Biochemist: The target is the toxin RelE from an unclassified member of the Xanthomonadales, possibly one domain of it: MRRLNLSRSAEKSLRRVPQKPQKQLAEKLLQLSIDPRPADSIKLADSDYFRVRVADYRIVYAFSTTTVEVLLVDHRDQVYRRLPR
The starting binder is a nanobody, numbered sequentially along its chain: QVQLQESGGGLVQPGGSLRLSCAASGDTSRIAAVGWYRQAPGHQRELVAVKYRVLPPIYTESVKGRFTISRDNARKMVYLQMNSLKPEDTAVYYCNARVFKGATSDRGFEDYWGQGTQVTVSS

This is the structural model for those sequences.
Amino acid sequence: MRRLNLSRSAEKSLRRVPQKPQKQLAEKLLQLSIDPRPADSIKLADSDYFRVRVADYRIVYAFSTTTVEVLLVDHRDQVYRRLPR
Amino acid sequence: QVQLQESGGGLVQPGGSLRLSCAASGDTSRIAAVGWYRQAPGHQRELVAVKYRVLPPIYTESVKGRFTISRDNARKMVYLQMNSLKPEDTAVYYCNARVFKGATSDRGFEDYWGQGTQVTVSS
């Protein structure tokens, strides 16, 4: 099981998520810690980042052999979309 | 720096309960997650439970429904309530804090560990 590292940006976004989808996001994050490349994951072009969808939200992350680095949690509303460099 | 001190370990019969405590001191303002890990003789240290600031607790499958992690921010305490204990829960239990490296850094973490407390489940 890989360790989850939540960025400050991901944390801030998660604080604003309603309780039910927040539980769904938490369950998906646990799955990623076990298998960071589920069938529904998409590698983002020209990057080492991956994306999965959970309800109306997206998780952007990277991983190593020991960690899953959660960079962003976005609502599909484009206002909150950000990727670190 | 964060310092962690565990307590509450001991010998207990199968089916019994224990409550582990972890006192945190030092610069606790940057703690991103707190957790409990355990290590049995001949095994690698494994996750038991973790509490992030904004997520429900995450538990390893073998303890789900039996163990509960909680945090008292005012007292700077982390707890692990362990119910329905089994011989396979026998291990040294370590408190962990995962800390953001800087006040403004979006990434980068350091781990701090306690010294461990022994839990033995035996008849």
Where does the one sit on the other?

Structural biologist: The nanobody's CDR2 and CDR3 cover a patch made of the target's first strand (R3 to L6), nearby helices and a few loop residues. The patch is greasy in the middle, at L6, L14, A26 and L29, with charged residues around it: R3, R8, E11 and R15. From CDR2, binder L55 sits on the greasy part, V54 lies over E11, L14 and R15, and R53 forms a salt bridge with E11. From CDR3, D111 pairs with R3, while F100 and D106 meet R8. All of this is computed: the structures are models, and each edit is judged by a model's score for the interface, not by a measurement.

Biochemist: Start with F100 in CDR3, whose ring lies against target R8. If you have time, could you check for me whether F100G gives the target a stronger partner than the starting design?

Structural biologist: No, a much weaker one is predicted. F100 covers R8 with a broad aromatic face, and glycine has no side chain to replace it. The model no longer settles on a reliable placement, so no new contacts can be read. Losing that ring is the likely reason. The starting design remains the current lead.

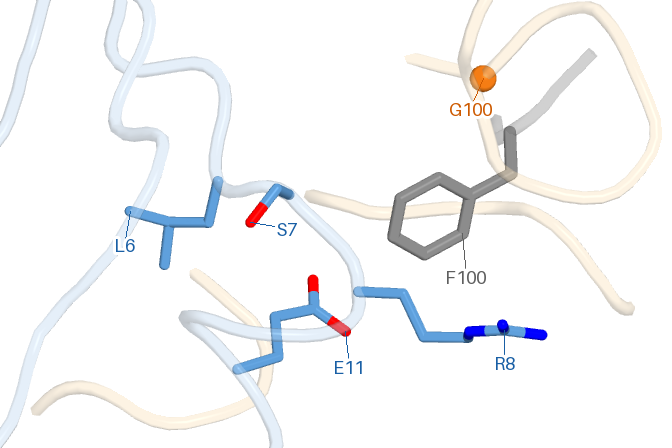
F100G, with the old side chain gray, the new one orange and target residues L6, S7, R8 and E11 blue. In every panel, a dashed line is a polar contact in that particular model; only those that persist from model to model count as bonds in the text.

Biochemist: D106, also in CDR3, touches S7 and R8, and its side chain hydrogen-bonds to S9 and to the backbone of R8 and S9. Is D106Y harmful or helpful?

Structural biologist: Harmful, apparently, by a plain margin in the predictions. Y106 keeps no steady contact with the target, and the modelled pose shifts. The likely cost is the set of hydrogen bonds that the small, charged aspartate made. The lead is unchanged.

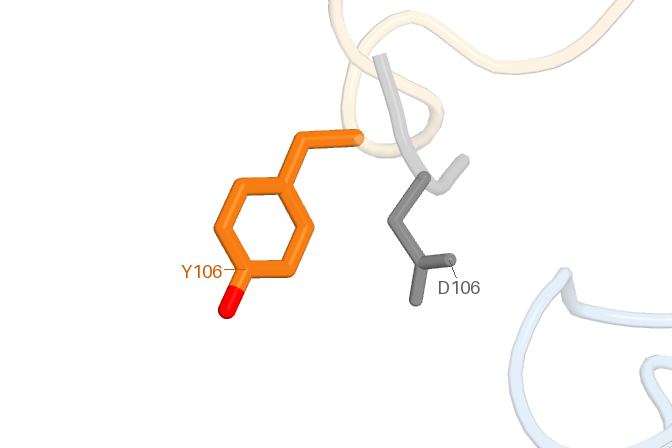
D106Y, with the old binder laid onto the new pose; no target residue is close enough to be drawn.

Biochemist: Over in CDR1, R30 only grazes target R8. Would R30N help or hurt the interaction with the target?

Structural biologist: Help, according to the prediction. N30 forms a hydrogen bond to R8, where the arginine made only slight contact. R30 and R8 are both positively charged, so a neutral, polar side chain probably suits this spot better. R30N is carried forward and becomes part of the current lead.

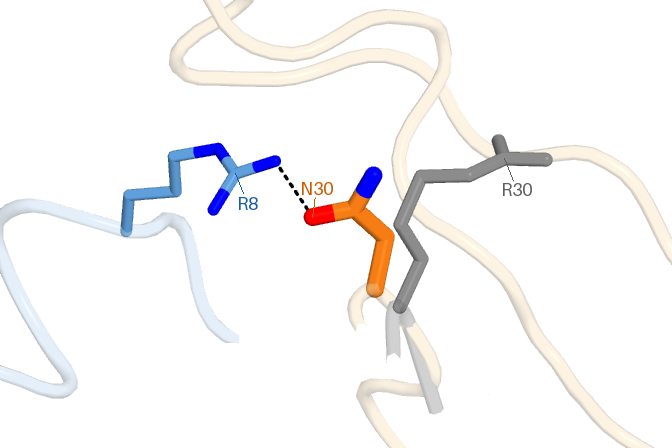
R30N, with target residue R8.

Biochemist: Back to D106, now in the lead with N30. It still hydrogen-bonds to S9 through its side chain, and it shares a backbone-to-backbone hydrogen bond with R8. How does D106Q change affinity for the target?

Structural biologist: It probably lowers it. Q106 leaves the R8 and S9 hydrogen bonds behind and merely grazes L71. Glutamine is polar too, but it is longer and uncharged, and in the model it doesn't recover those bonds. Their loss would fit the result for tyrosine as well. The lead stays as it was.

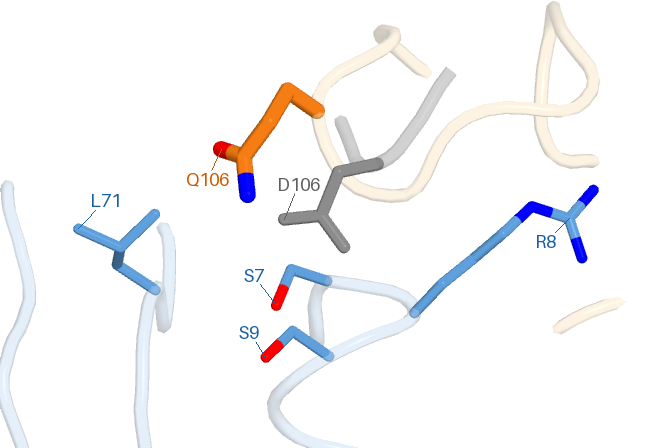
D106Q, with target residues S7, R8, S9 and L71.

Biochemist: F109, further along CDR3, rests on target N5. Assume F109N were introduced. Is binding to the target predicted to drop?

Structural biologist: Yes, predicted to drop. N109 has only faint contact with N5 and L6, and binder Y37 loses its hydrogen bond to R3. There are gains elsewhere: D106 hydrogen-bonds to Y49, and R107 pairs with D48 and lies against Y49. They don't make up the difference, perhaps because a small polar side chain covers this surface poorly. The edit is dropped.

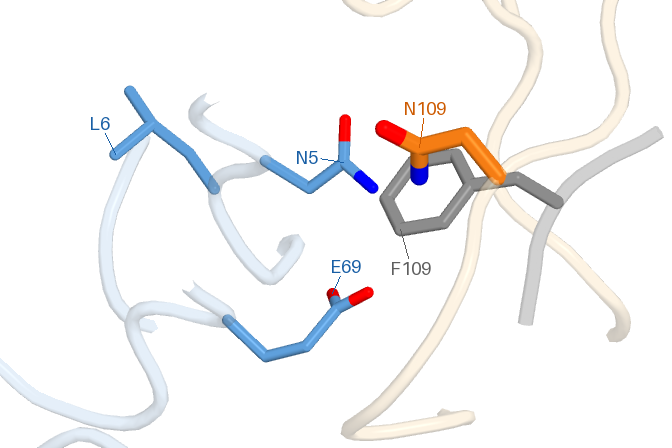
F109N, with target residues N5, L6 and E69.

Biochemist: D111, near the end of CDR3, holds a salt bridge with target R3. Tell me if D111P compromises binding.

Structural biologist: Yes, binding is badly compromised in the prediction. Proline carries no charge, so the salt bridge cannot form, and the model finds no dependable placement for the variant. The missing negative charge opposite R3 is the simplest explanation. D111 stays in the lead.

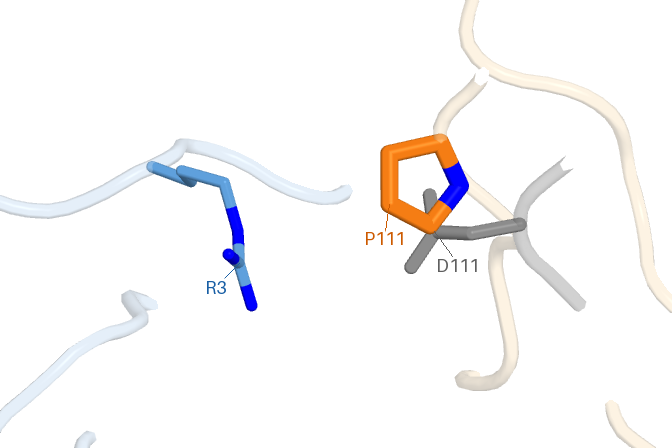
D111P, with target residue R3.

Biochemist: Now CDR2, where L55 sits among L6, L14, A26 and L29. If you have time, could you check for me whether L55I gives the target a stronger partner than the current lead?

Structural biologist: Yes, a stronger partner is predicted. I55 keeps its contacts with L6, A26 and L29 but gives up the one with L14. Both side chains are greasy and of the same size, differing only in where they branch, so the branched shape may fit better; the contact list alone doesn't show why. L55I joins R30N in the lead.

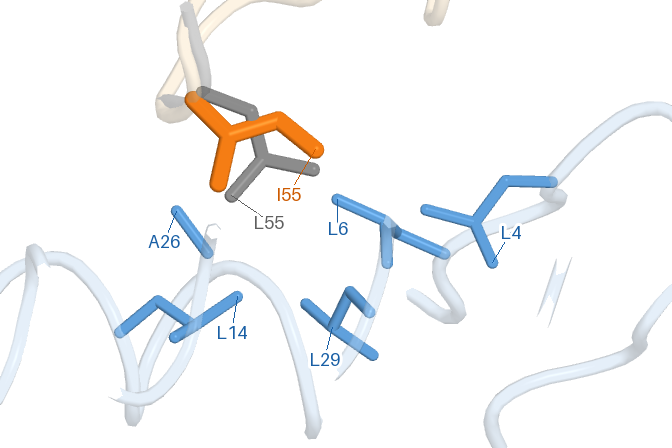
L55I, with target residues L4, L6, L14, A26 and L29.

Biochemist: N96, at the start of CDR3, hydrogen-bonds to R3. Is N96D harmful or helpful?

Structural biologist: Neither, apparently; the two are predicted to be about equal. D96 loses the hydrogen bond and only brushes R3. Elsewhere, R53 no longer lies against E11, and D106 trades its packing on S7 and R8 for a backbone hydrogen bond with R8, while R107 now rests on L71. A negative charge near R3 may offset part of the loss. N96 is kept.

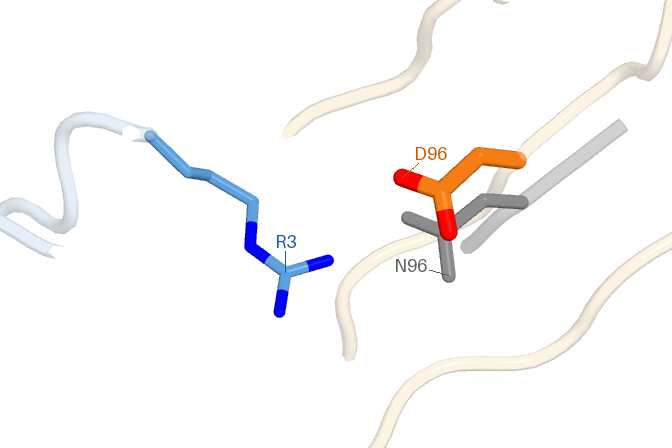
N96D, with target residue R3.

Biochemist: G102, in the middle of CDR3, uses its backbone to hydrogen-bond to R8. Would G102W help or hurt the interaction with the target?

Structural biologist: Hurt, by the model's estimate. W102 barely meets R8, and the backbone hydrogen bonds to R8 from both position 102 and neighboring A103 disappear. The bulky side chain probably keeps the loop from coming as close as glycine allows. The lead doesn't change.

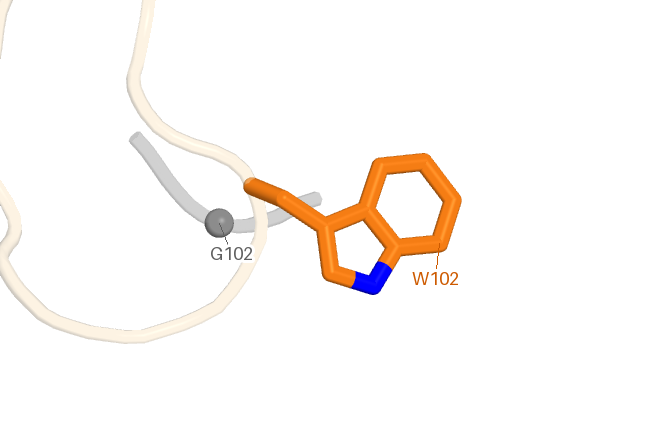
G102W; no target residue is close enough to be drawn.

Biochemist: R98, in CDR3, lies against R3 and N5 and hydrogen-bonds to N5, yet its charge matches that of R3. How does R98G change affinity for the target?

Structural biologist: It probably raises it. The arginine's contacts with N5 go, and so do hydrogen bonds from Y37 to R3, from A103 to R8 and from D106 to S9. In return, V50 rests on R3, and the backbone of G108 hydrogen-bonds to E69. Relief from two positive charges side by side is a likely reason. The lead now carries R30N, L55I and R98G.

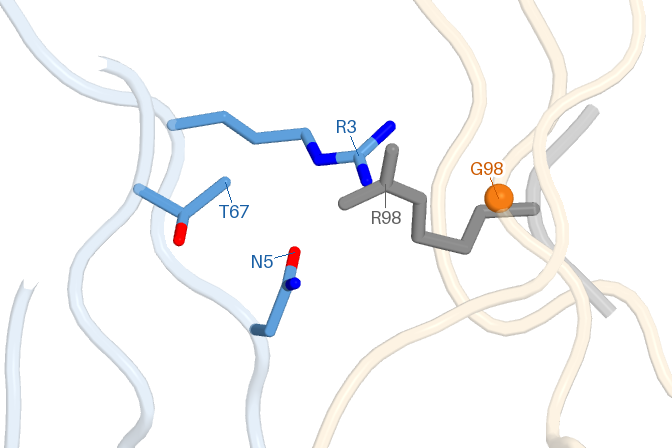
R98G, with target residues R3, N5 and T67.

Biochemist: Return to F109, still resting on N5. Assume F109L were introduced. Is binding to the target predicted to drop?

Structural biologist: No, predicted to stay level. L109 keeps the contact with N5. Leucine is greasy but not aromatic, so this position seems to need a sizeable greasy side chain rather than a ring, which also fits the poorer prediction for asparagine. With no gain, F109 stays.

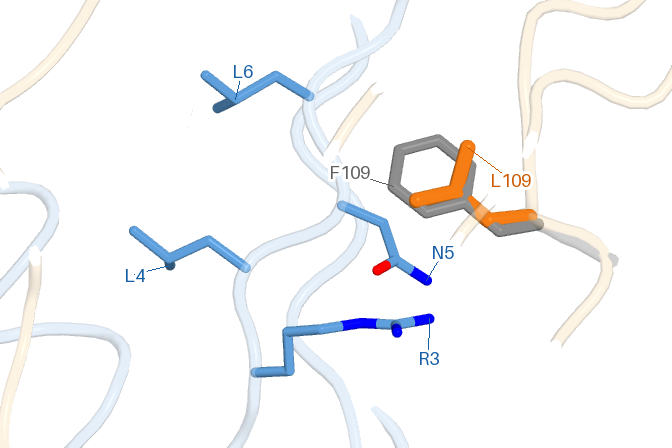
F109L, with target residues R3, L4, N5 and L6.

Biochemist: Y59, at the end of CDR2, only just reaches target M1. Tell me if Y59D compromises binding.

Structural biologist: Yes, binding is predicted to be compromised. D59 touches M1 as lightly as the tyrosine did, while Y52 gains contact with R3 and F109 with L6, so the contacts don't explain the drop. One possibility is that a charged side chain is poorly suited to a spot beside greasy M1. The edit is not kept.

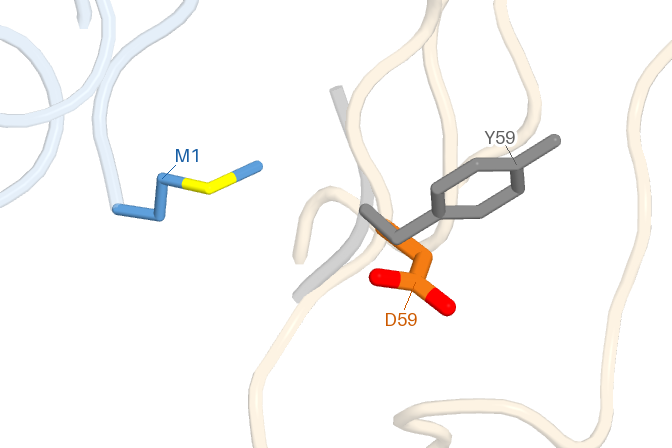
Y59D, with target residue M1.

Biochemist: D111 again, with its salt bridge to R3. If you have time, could you check for me whether D111W gives the target a stronger partner than the current lead?

Structural biologist: No, a much weaker one is predicted. W111 does lie against R3 and hydrogen-bonds to N5, but the salt bridge is gone and the pose shifts. L47 and V50 come away from R3, and I55 from L6. As with proline, the lost negative charge is the likely root of it. The lead keeps D111.

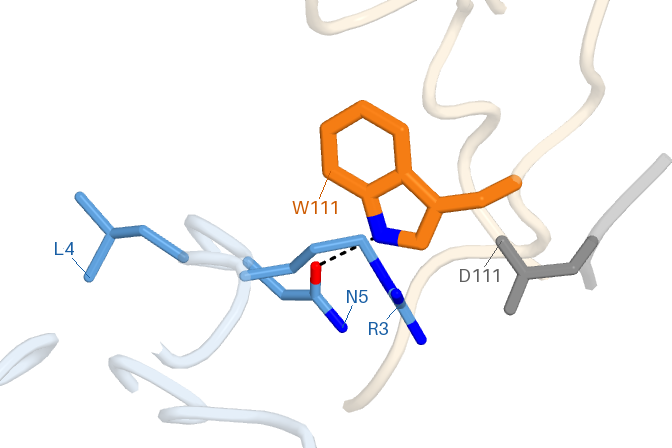
D111W, with target residues R3, L4 and N5.

Biochemist: A32, in CDR1, is small and only skims E11. Is A32M harmful or helpful?

Structural biologist: Harmful, apparently, in the model's view. M32 makes fuller contact with E11, D106 hydrogen-bonds to Y49, and F109 reaches L6, but G108 loses its backbone hydrogen bond to E69. Setting a longer, greasy side chain against a charged one may bring little in return. Alanine stays.

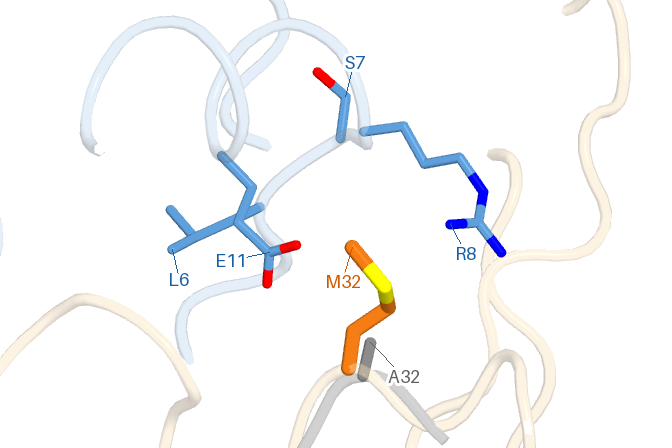
A32M, with target residues L6, S7, R8 and E11.

Biochemist: Position 55 once more, where the lead's isoleucine lies on L6, A26 and L29. Would I55T help or hurt the interaction with the target?

Structural biologist: Hurt, the prediction says. T55 has only light contact with L6, L14, A26 and L29, although neighboring P56 picks up A26. Threonine keeps the branch but swaps greasy surface for a hydroxyl, which probably suits this greasy pocket less well. I55 remains.

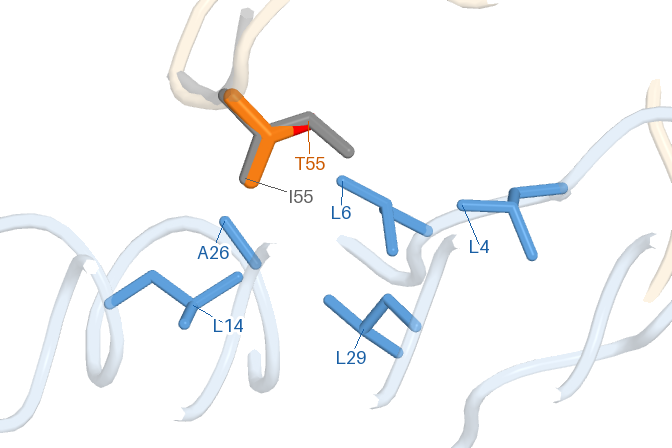
I55T, with target residues L4, L6, L14, A26 and L29.

Biochemist: Next door, V54 covers E11, L14 and R15. How does V54D change affinity for the target?

Structural biologist: It probably lowers it a great deal. The model gives no trustworthy placement for the variant, so its contacts can't be compared. Aspartate would put a negative charge near E11, which is also negative, and take greasy surface away from L14. That is the likely trouble, even with R15 nearby. V54 stays in the lead.

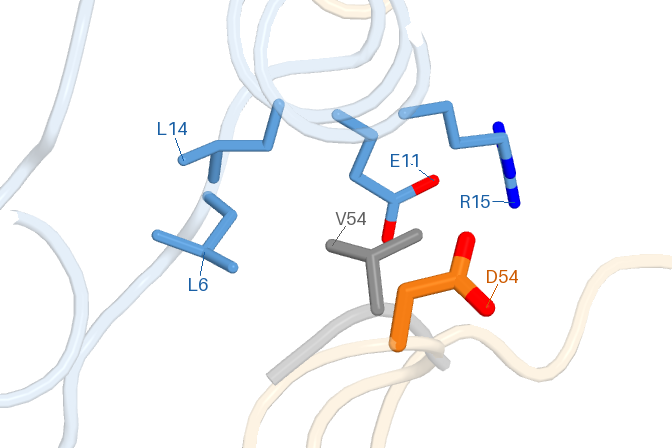
V54D, laid onto the earlier design's pose, with target residues L6, E11, L14 and R15.

Biochemist: Y59 again, beside M1. Assume Y59F were introduced. Is binding to the target predicted to drop?

Structural biologist: No, predicted to stay level. F59 touches M1 just as lightly. Removing the hydroxyl changes little, so it probably does no important work here, whereas the charge of aspartate seemed to be a burden. The lead is unchanged.

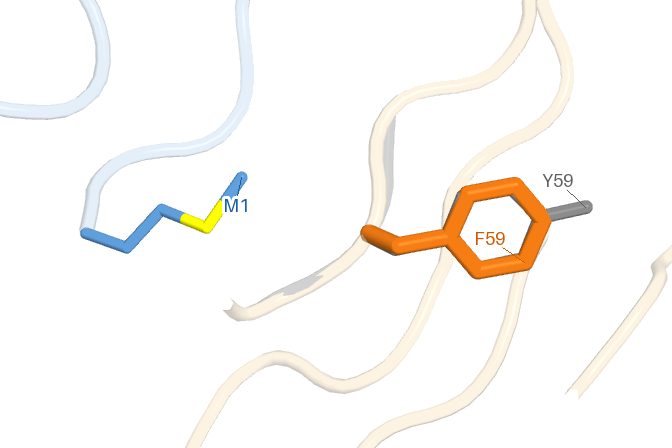
Y59F, with target residue M1.

Biochemist: Last, D106, which in the current lead only grazes S7. Tell me if D106P compromises binding.

Structural biologist: It doesn't; binding is predicted to be intact, at about the same level. P106 rests on L71 instead. The aspartate had already lost its hydrogen bonds to R8 and S9 in this lead, so there was probably little left to lose. D106 is retained.

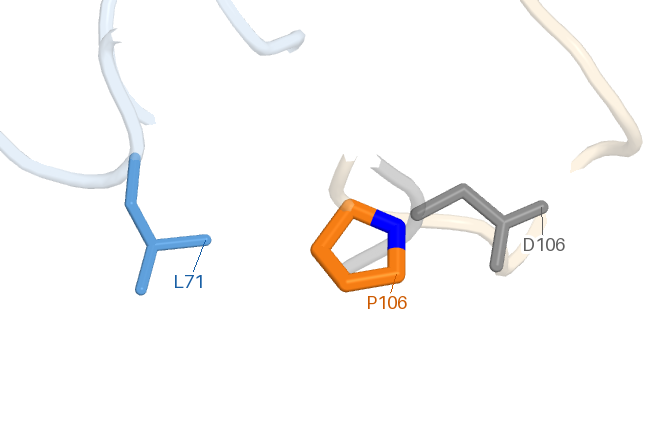
D106P, with target residue L71.

Biochemist: So which design finishes as the best?

Structural biologist: The one carrying R30N, L55I and R98G, predicted to be a far stronger partner than the starting design: QVQLQESGGGLVQPGGSLRLSCAASGDTSNIAAVGWYRQAPGHQRELVAVKYRVIPPIYTESVKGRFTISRDNARKMVYLQMNSLKPEDTAVYYCNAGVFKGATSDRGFEDYWGQGTQVTVSS

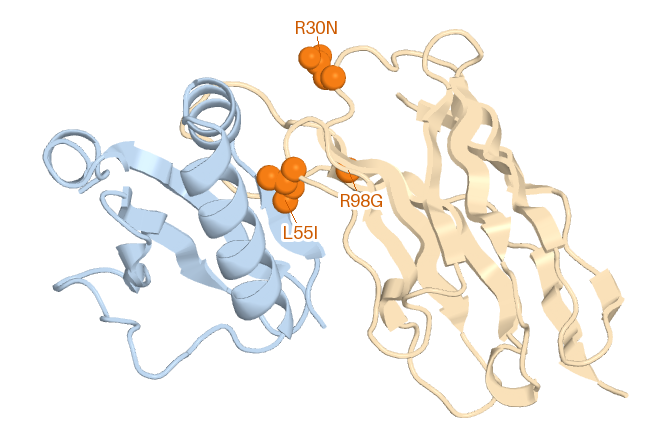
The whole final complex, with the target pale blue, the binder pale orange and the side chains that differ from the start as orange spheres.

Biochemist: What does this target want from a binder, then?

Structural biologist: The predictions favor three things. First, a negative charge opposite R3: D111 supplies it, and neither proline nor tryptophan makes up for its loss. Second, greasy side chains in CDR2 over the greasy patch. Isoleucine is favored at 55 over leucine and threonine, and valine at 54 over aspartate. Third, a close fit around R8, with the ring of F100 against it and a glycine at 102 whose backbone can hydrogen-bond to it.

Position 109 needs greasy bulk, and phenylalanine or leucine will do. Position 59 accepts tyrosine or phenylalanine but not aspartate. At 96, asparagine and aspartate come out level.

Biochemist: And what should a designer avoid?

Structural biologist: Positive charge facing the target's arginines: replacing R30 near R8 and R98 near R3 each brought a predicted gain. R53 is the exception, since it has E11 to pair with. Avoid extra bulk at 102 and 32 as well. Position 106 depends on its surroundings: tyrosine and glutamine were predicted to hurt while aspartate still held its hydrogen bonds, and proline made no difference once those were gone. Whether any of these designs really binds remains to be tested.